# An antibody Fv against a phosphotransferase IIA subunit

The starting design is an antibody Fv whose heavy chain (HC) and light chain (LC) loops rest against helices of the target, the lactose/cellobiose-specific IIA subunit of a Bacillota phosphotransferase system.

Target sequence: METEQVAFSIILHAGDARSHALEALRYARDHKFTEADESMAQAKIQLIAAHQIQTELLQAEARGGKQEINLLLIHAQDHLMTAILAKDLIEEMILMFKK

Starting design: VH: QITLKESGPTLVKPTQTLTLTCTVSGFSLTDDNVHWIRQPPGKALEWLGVIFFEGGKFYNAAFMSRLTITKDNSKNQVVLTMNNMDPVDTATYYCARSKNFARGMDYWGQGTLVTVSS VL: DIQMTQSPSSLSASVGDRVTITCKASQDILFFLAWYQQKPGKAPKLLIYDASKRATGVPDRFSGSGYGTDFTFTISSLQPEDIATYFCQQAFISDSTFGQGTKLEIK

Modelled complex:
């Protein structure tokens, strides 16, 4: 995969993950906890996809390949990290609604 | 009821710029993504690009140099601009919605045939 | 780019038959695969997403399976209205790609 394609794919999966997590939070506000849990499962699946793409990049670098760092890859990592944080926070918020 | 409709010229001369407008109804452009896809006569579908609900744009690398996708959320319009048209760009052009990129496109416009000829 | 190769390119079957179409990805796409139906002169219609999940309003006779690189689409009992071309699509990598299509006819 080319560097731009890697970055774009990470951003797209991170975006889908955030969308699913926010949907889960909206379901939890309405006490629809089965739907909330399903949406959170989908968010986690999207993060797995993004992480797999990132893992291929890290493995290539560890084998002695050099990956060119650019602003687009840095931006993609920001999207991934913020999506992980959003998922973690929303997971805790859903537990609060279940009380 | 969710609908999308492509509008614009059906005949374009080589080297000209194509501008197509997708007008949407039944959903908000601030909630969902809109893709552009084309299909040359008798050939496979080609994904051109997407504009994400929050405004991010992603283009197929083969078209990136001459393709622009924009939107106006308040007018329910997504606009495709494609520069330097060539007869090989003759195709039916579709816009389509997705709620999530990875789940594919669940609602499509009827398509508009664009012919590029001298 | 991830290439999507469908088999067969065309297929003729009788009403009531079980029809199977395959799609092979050139690299691992997990389960991020969709199937579309396209009738002549019409836009594609999404049938299956995430390899196996039916889209809203899609009849139970349509199903999908697979993971990784090898995917299968099945019509359990072919109906006359199922005459169409069927396409797979990978939605794993940003430059989304489609299979070349399988034309289904009723004999």
């Amino acid at each position: 995969m080319e560097t731009e394609q890697v970055a774009f794919s990470i951003i797209l999966h991170a975006g889908d993950a955030r969308s699913h997590a926010l949907e889960a939070l909206r379901y939890a506000r309405d006490h629809k906890f089965t739907e909330a849990d399903e949406s959170m499962a989908q968010a986690k699946i999207q993060l797995i996809a993004a992480h797999q793409i990132q893992t291929e990049l890290l493995q290539a670098e560890a084998r002695g390949g050099k990956q060119e760092i650019n602003l687009l890859l840095i931006h993609a990592q920001d999207h991934l990290m913020t999506a992980i944080l959003a998922k973690d926070l929303i997971e805790e918020m859903i537990l609060m609604f279940k009380k | 009821q969710i609908t999308l409709k492509e509008s614009g010229p059906t005949l374009v001369k080589p080297t000209q710029t194509l501008t197509l407008t997708c007008t949407v109804s039944g959903f908000s452009l601030t909630d969902d993504n809109v893709h552009w896809i084309r299909q040359p006569p008798g050939k496979a579908l080609e994904w051109l690009g997407v504009i994400f609900f929050e405004g991010g744009k992603f283009y197929n690398a083969a078209f990136m140099s001459r393709l622009t996708i924009t939107k106006d959320n308040s007018k329910n319009q997504v606009v495709l601009t494609m520069n330097n048209m060539d007869p090989v760009d003759t195709a039916t052009y579709y816009c389509a919605r997705s709620k999530n990129f990875a789940r594919g496109m669940d609602y499509w416009g009827q398509g508009t045939l664009v012919t590029v000829s001298s | 780019d991830i290439q999507m190769t469908q088999s067969p390119s065309s297929l003729s079957a009788s009403v009531g038959d079980r029809v199977t179409i395959t799609c092979k990805a050139s690299q691992d796409i997990l389960f991020f695969l969709a199937w579309y139906q396209q009738k002549p002169g019409k836009a594609p219609k999404l049938l299956i997403y995430d390899a196996s999940k039916r889209a809203t309003g899609v009849p139970d006779r349509f199903s999908g399976s697979g993971y990784g690189t090898d995917f299968t689409f099945t019509i359990s009992s072919l109906q006359p209205e199922d005459i169409a071309t069927y396409f797979c699509q990978q939605a794993f990598i940003s430059d989304s790609t489609f299979g070349q299509g399988t034309k289904l006819e009723i004999k």

All structures and outcomes here are computed predictions about the interface, not measurements. Numbering is sequential along each chain and follows no antibody scheme.

HC F52, F58 and F101 gather around target L12, while the backbones of HC F101 and A102 hydrogen-bond to target D16. LC F31, F32 and F92 together cover target I45, A49 and I53, and the CDR-L3 backbone hydrogen-bonds to target S9 and H13. Each variant is compared with its parent sequence, the best design so far.

## The light-chain loops

Q: LC I93 packs against target M1 and Q5. True or false: LC I93L is predicted to bind less tightly than the parent sequence.

A: True. The variant has no reliable pose. Moving the side chain's branch point may spoil the fit in this setting, and the parent sequence stays.

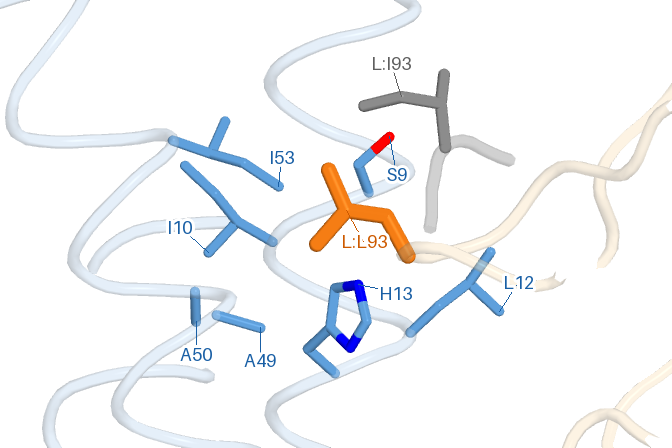
LC I93L on the parent pose near target S9, H13 and I53, with the old side chain gray, the new one orange and target residues blue. Only one of the repeated predictions is pictured each time, with dashes for its possible hydrogen bonds; the discussion ignores those that don't recur across predictions.

Q: LC D28 has no steady contact with the target. A colleague expects LC D28Y to bind more poorly. Do you agree?

A: Yes, predicted binding is weaker, and the pose is uncertain. The contacts do not explain this loss.

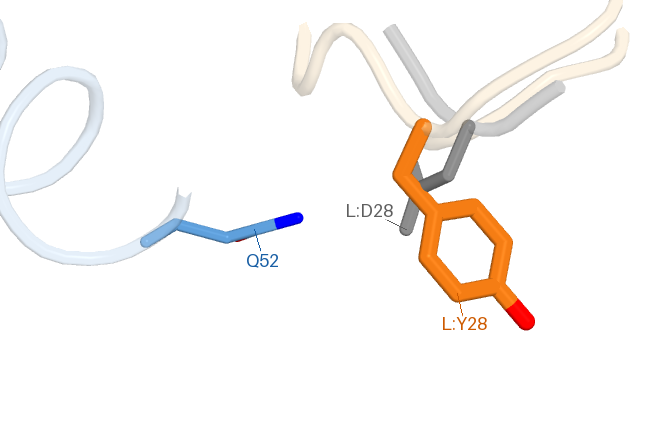
LC D28Y on the parent pose, beside target Q52.

## CDR-H2 and CDR-L3 along the target's first helix

Q: HC F58 lies against target F8, I11 and L12. With HC F58Y, would you expect a stronger or weaker binder?

A: Stronger, in the prediction. Tyrosine touches the same residues, so the ring's packing survives. Its hydroxyl may suit a partly exposed site, though no new hydrogen bond to the target appears. HC Y58 is carried forward.

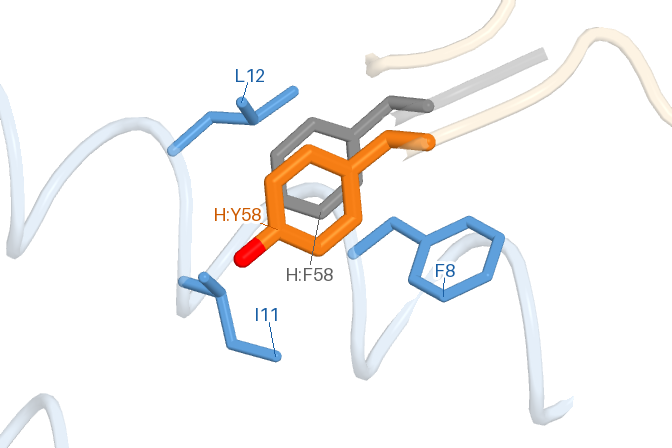
HC F58Y with target F8, I11 and L12.

Q: LC I93 now touches target I53 as well as M1 and Q5. Up, down or flat: how does LC I93L affect predicted binding in this parent sequence?

A: Down, by a wide margin, with no dependable pose. Leucine is similarly hydrophobic, so shape is again the likelier problem in these surroundings.

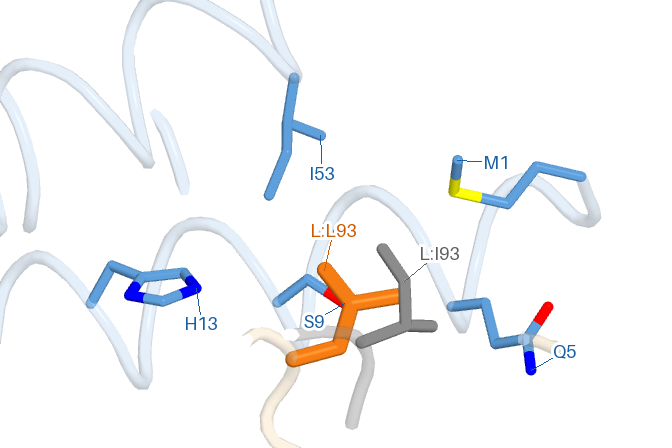
LC I93L on the parent pose, near target M1, Q5 and I53.

Q: LC F92 covers target A49 and I53, and LC S94 meets target F8. Their backbones bond to target H13 and S9, respectively. True or false: LC F92T + LC S94H loosens predicted binding.

A: True, and greatly. No clear pose emerges. Threonine offers less packing surface and histidine may crowd the helix, so either could be responsible.

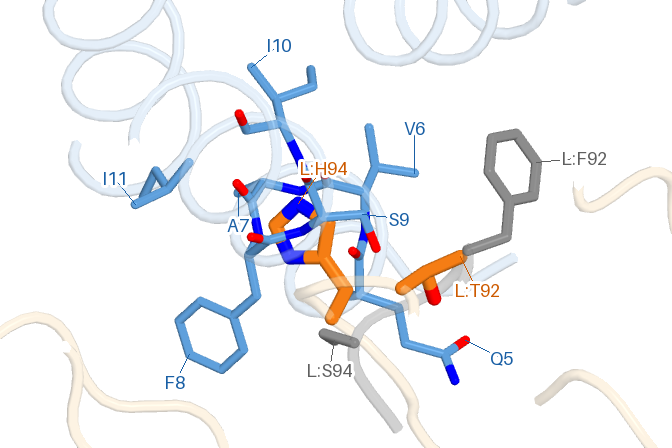
LC F92T + LC S94H on the parent pose, near target Q5, F8 and S9.

Q: HC Y58 rests on target F8, I11 and L12. Would HC Y58L lower predicted binding, as a colleague suspects?

A: Yes, predicted binding falls steeply, and the placement is uncertain. Hydrophobicity alone seems insufficient where a flat ring lay.

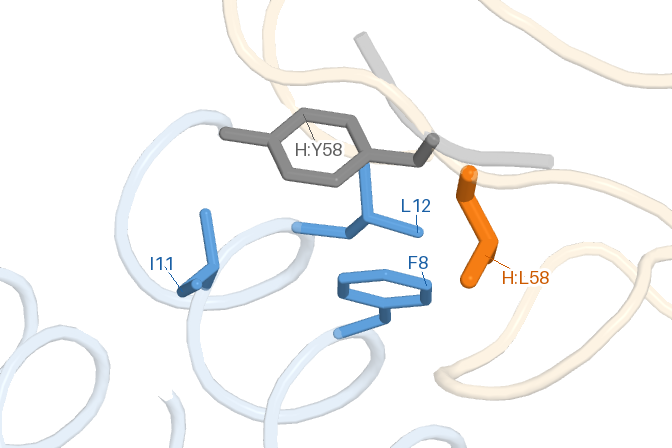
HC Y58L on the parent pose, with target F8, I11 and L12.

## The heavy-chain loops and their light-chain neighbors

Q: HC F53 touches target R18, the HC A102 backbone bonds to target D16, and LC S94 contacts target F8 and S9. Should HC F53E + HC A102V + LC S94N give a stronger or weaker predicted binder?

A: Much weaker, as modelled, and without a settled pose. Glutamate could in principle pair with arginine, but any such benefit does not rescue this combination.

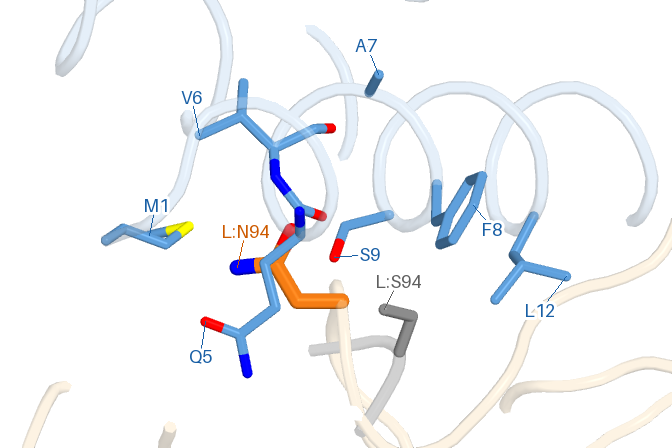
LC S94N on the parent pose, near target F8, S9 and L12.

Q: HC R103 hydrogen-bonds to target Q42, and LC F92 contacts target H13, A49 and I53. Does HC R103Y + LC F92W send predicted binding up or down, or leave it flat?

A: Sharply down, with no trustworthy pose. The arginine's bond may be missed, or tryptophan may be too bulky.

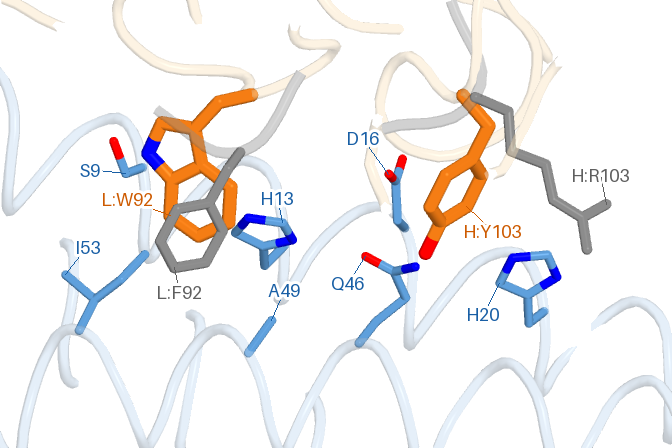
HC R103Y + LC F92W on the parent pose, near target H13, Q46, A49 and I53.

Q: HC Y58 covers target F8, I11 and L12. True or false: HC Y58K is expected to bind less tightly.

A: True, far less tightly, and its pose is unresolved. Lysine brings a charge to a nonpolar patch and, like leucine, lacks the ring this position appears to prefer.

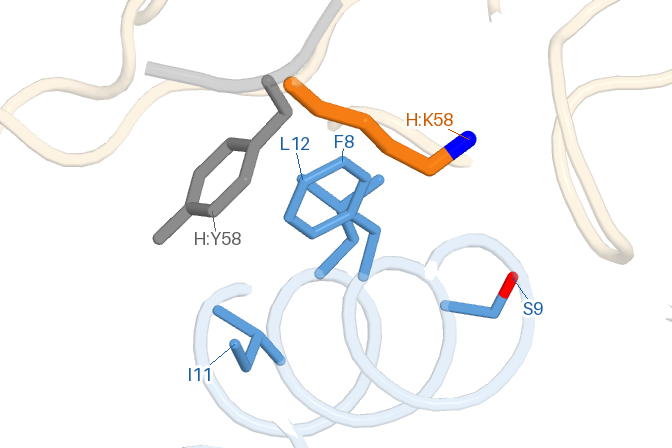
HC Y58K on the parent pose, with target F8, I11 and L12.

Q: HC F101 packs against target L12 and bonds to target D16 through its backbone. LC I93 touches target M1, Q5 and I53. A colleague predicts poorer binding for HC F101I + LC I93Q. What is your opinion?

A: The computation agrees, giving a large loss and no firm placement. Losing a ring and adding a polar amide could each erode hydrophobic packing.

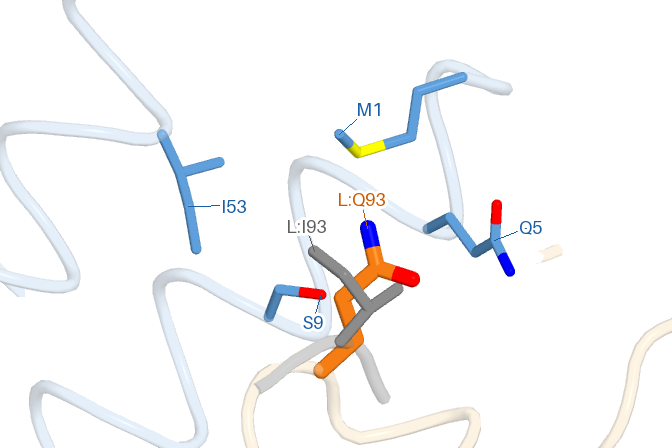
LC I93Q on the parent pose, near target M1, Q5 and I53.

Q: HC F101 contacts target L12 and D16, while LC D50 only grazes target Q42. Would you expect HC F101Y + LC D50E to be stronger or weaker?

A: Far weaker in the prediction, with an unreliable pose. Both mutations are conservative, and the contacts offer no clear explanation.

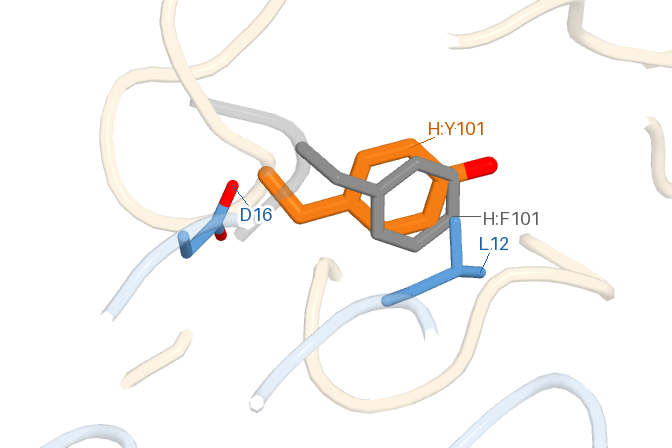
HC F101Y on the parent pose, beside target L12 and D16.

Q: HC F101 sits on target L12, and HC R103 bonds to target Q42. Up, down or flat: where does HC F101Y + HC R103F take predicted binding?

A: A long way down, and the pose is in doubt. Phenylalanine cannot make arginine's side-chain hydrogen bonds, although the tyrosine may share the blame.

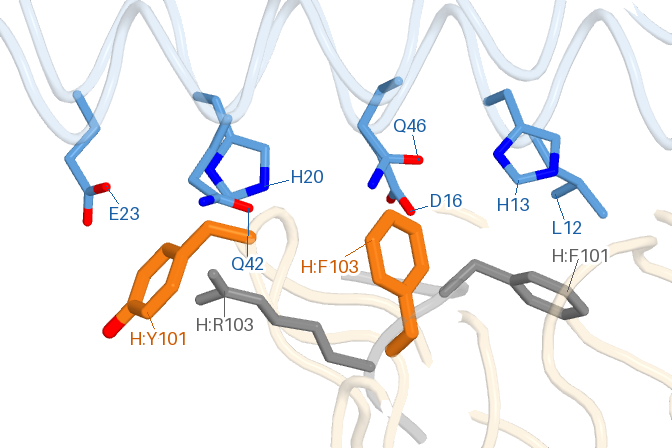
HC F101Y + HC R103F on the parent pose, near target L12, D16 and Q42.

Q: HC Y58 and F101 both touch target L12, and LC I93 meets target M1, Q5 and I53. True or false: HC Y58F + HC F101M + LC I93L weakens modelled binding.

A: True, severely, with no convincing pose. HC F58 and LC L93 each rank lower in the earlier single comparisons, so the methionine's own effect is unknown.

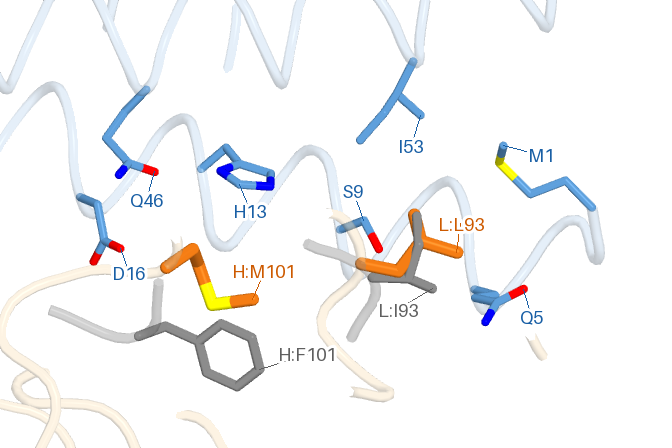
HC F101M + LC I93L with target Q5, H13, D16 and I53.

Q: HC F52 lies over target L12 and G15. Is a colleague justified in expecting poorer binding from HC F52L?

A: Yes, predicted binding is much poorer, and no pose is secure. Glycine leaves an open patch on a helix, which a broad ring probably covers better than leucine does.

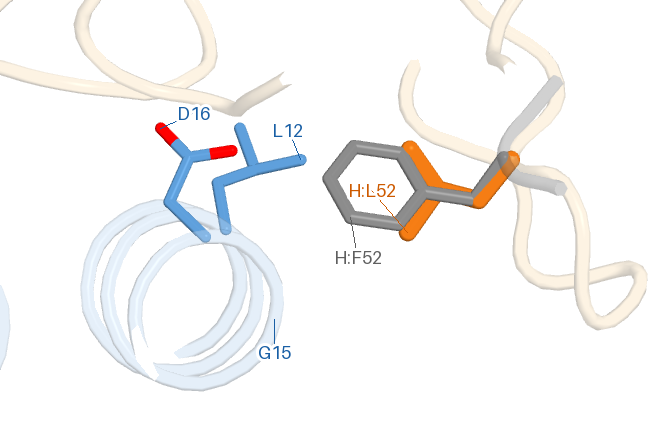
HC F52L on the parent pose, with target L12, G15 and D16.

Q: HC F53 leans on target R18, and the HC A102 backbone bonds to target D16. Would HC F53D + HC A102N make predicted binding stronger or weaker?

A: Much weaker, with no well-defined pose. Both mutations put polar groups in place of nonpolar ones, and these may be costly to bury. The parent sequence still carries only HC F58Y.

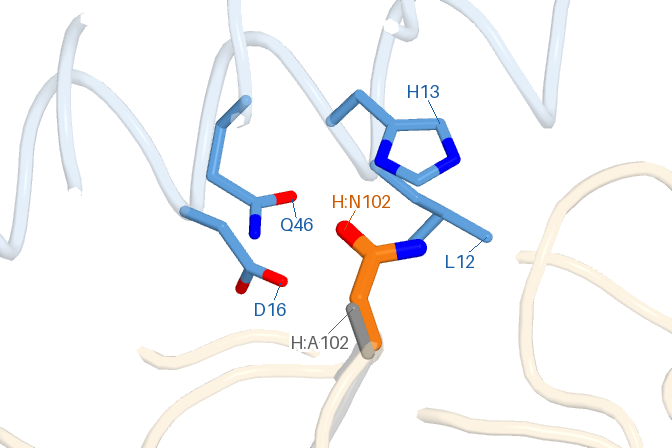
HC A102N on the parent pose, among target L12, H13, D16 and Q46.

Q: HC A102 bonds to target D16 through its backbone, and LC F31 packs against target I45. Up, down or flat: what does HC A102F + LC F31P do to predicted binding?

A: Up, by a large margin. HC F102 packs against target L12, H13, D16 and Q46, while LC P31 still touches target I45. Elsewhere, HC F52 reaches target F8, HC N100 bonds to target D16, and LC L30 meets target I48. HC Y58 loses target I11 and L12, and the backbone bonds from HC 101 and 102 to target D16 disappear.

The new ring plausibly fills space between two helices, but proline may also help by shaping CDR-L1. Neither is tested alone, and both are carried forward.

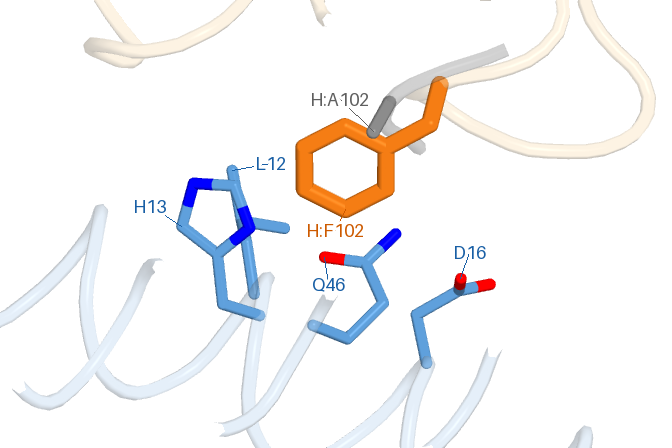
HC A102F among target L12, H13, D16 and Q46.

## CDR-H3 and CDR-L3 around target L12 and H13

Q: HC F101 rests on target L12, and LC A91 just brushes target H13. True or false: HC F101Y + LC A91K is predicted to bind less tightly.

A: False; it is predicted to bind more tightly. Both positions keep their contacts, which leaves the gain unexplained. HC F101Y also appears in losing variants, so its company may matter. Both mutations enter the parent sequence.

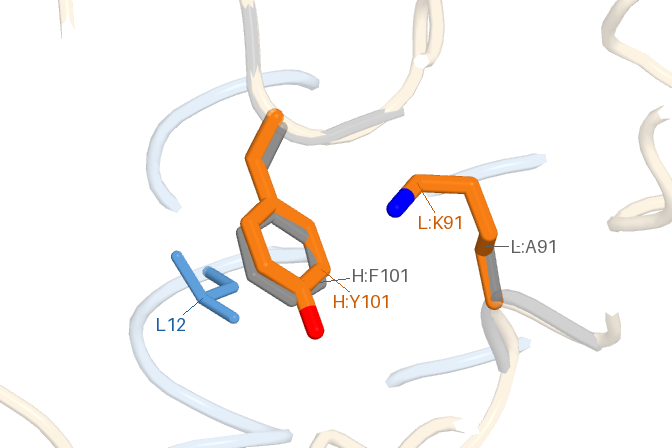
HC F101Y + LC A91K with target L12.

Q: HC Y101 touches target L12, and LC I93 touches target M1, Q5 and I53. LC S94 meets target F8 and bonds to target S9 through both backbone and side chain. A colleague expects HC Y101F + LC I93L + LC S94A to bind more poorly. Do you?

A: No, it is predicted to bind more strongly. HC F101 stays on target L12, and LC L93 keeps target Q5 and I53 but loses M1. LC A94 gives up the side-chain bond while retaining the other contacts, and the LC D28 backbone gains a bond to target Q52.

LC I93L loses on its own in earlier parents, so the altered surroundings may accommodate it, or its partners may outweigh its cost. All three mutations are kept.

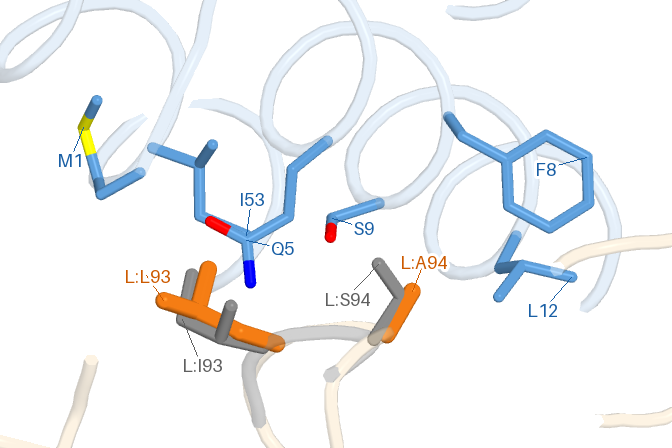
LC I93L + LC S94A with target Q5, F8, S9 and I53.

## The whole interface

This last variant is the best overall, with far better predicted binding than the start and a confidently modelled interface. It carries HC F58Y + HC A102F + LC F31P + LC A91K + LC I93L + LC S94A.

Final design: VH: QITLKESGPTLVKPTQTLTLTCTVSGFSLTDDNVHWIRQPPGKALEWLGVIFFEGGKYYNAAFMSRLTITKDNSKNQVVLTMNNMDPVDTATYYCARSKNFFRGMDYWGQGTLVTVSS VL: DIQMTQSPSSLSASVGDRVTITCKASQDILPFLAWYQQKPGKAPKLLIYDASKRATGVPDRFSGSGYGTDFTFTISSLQPEDIATYFCQQKFLADSTFGQGTKLEIK

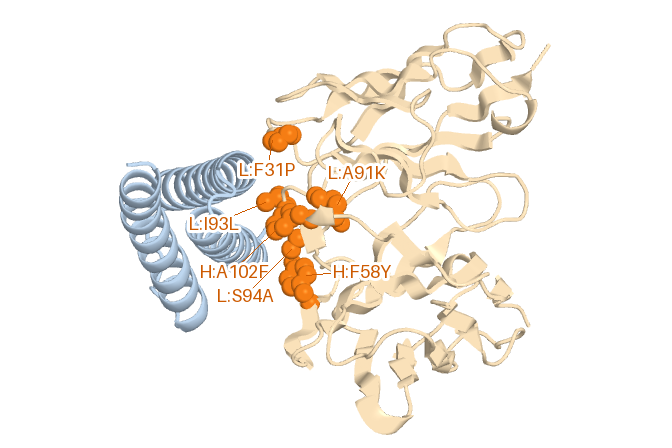
The final complex, with the target pale blue, the binder pale orange and side chains that differ from the start as orange spheres.

The predictions favor aromatic rings around target F8 and L12: phenylalanine at HC 52, tyrosine at HC 58, and either at HC 101, depending on context. The best designs also bridge target L12 and Q46 with HC F102, always accompanied by LC P31. LC L30, P31, F32 and F92 supply nonpolar cover for the target's I45 to I53 stretch.

Polar contacts in the favored model include HC N100 with target D16, LC K53 with target Q42, and LC D95 with target Q5. The CDR-L3 backbone bonds to target S9 and H13, and a small residue at LC 94 seems to suit that close approach.

The predictions argue against leucine at HC 52 or 58, lysine at HC 58, and tyrosine at LC 28. Replacing HC F53, HC R103 or LC F92, or enlarging LC 94, also looks unfavorable, although that evidence comes only from combined mutations.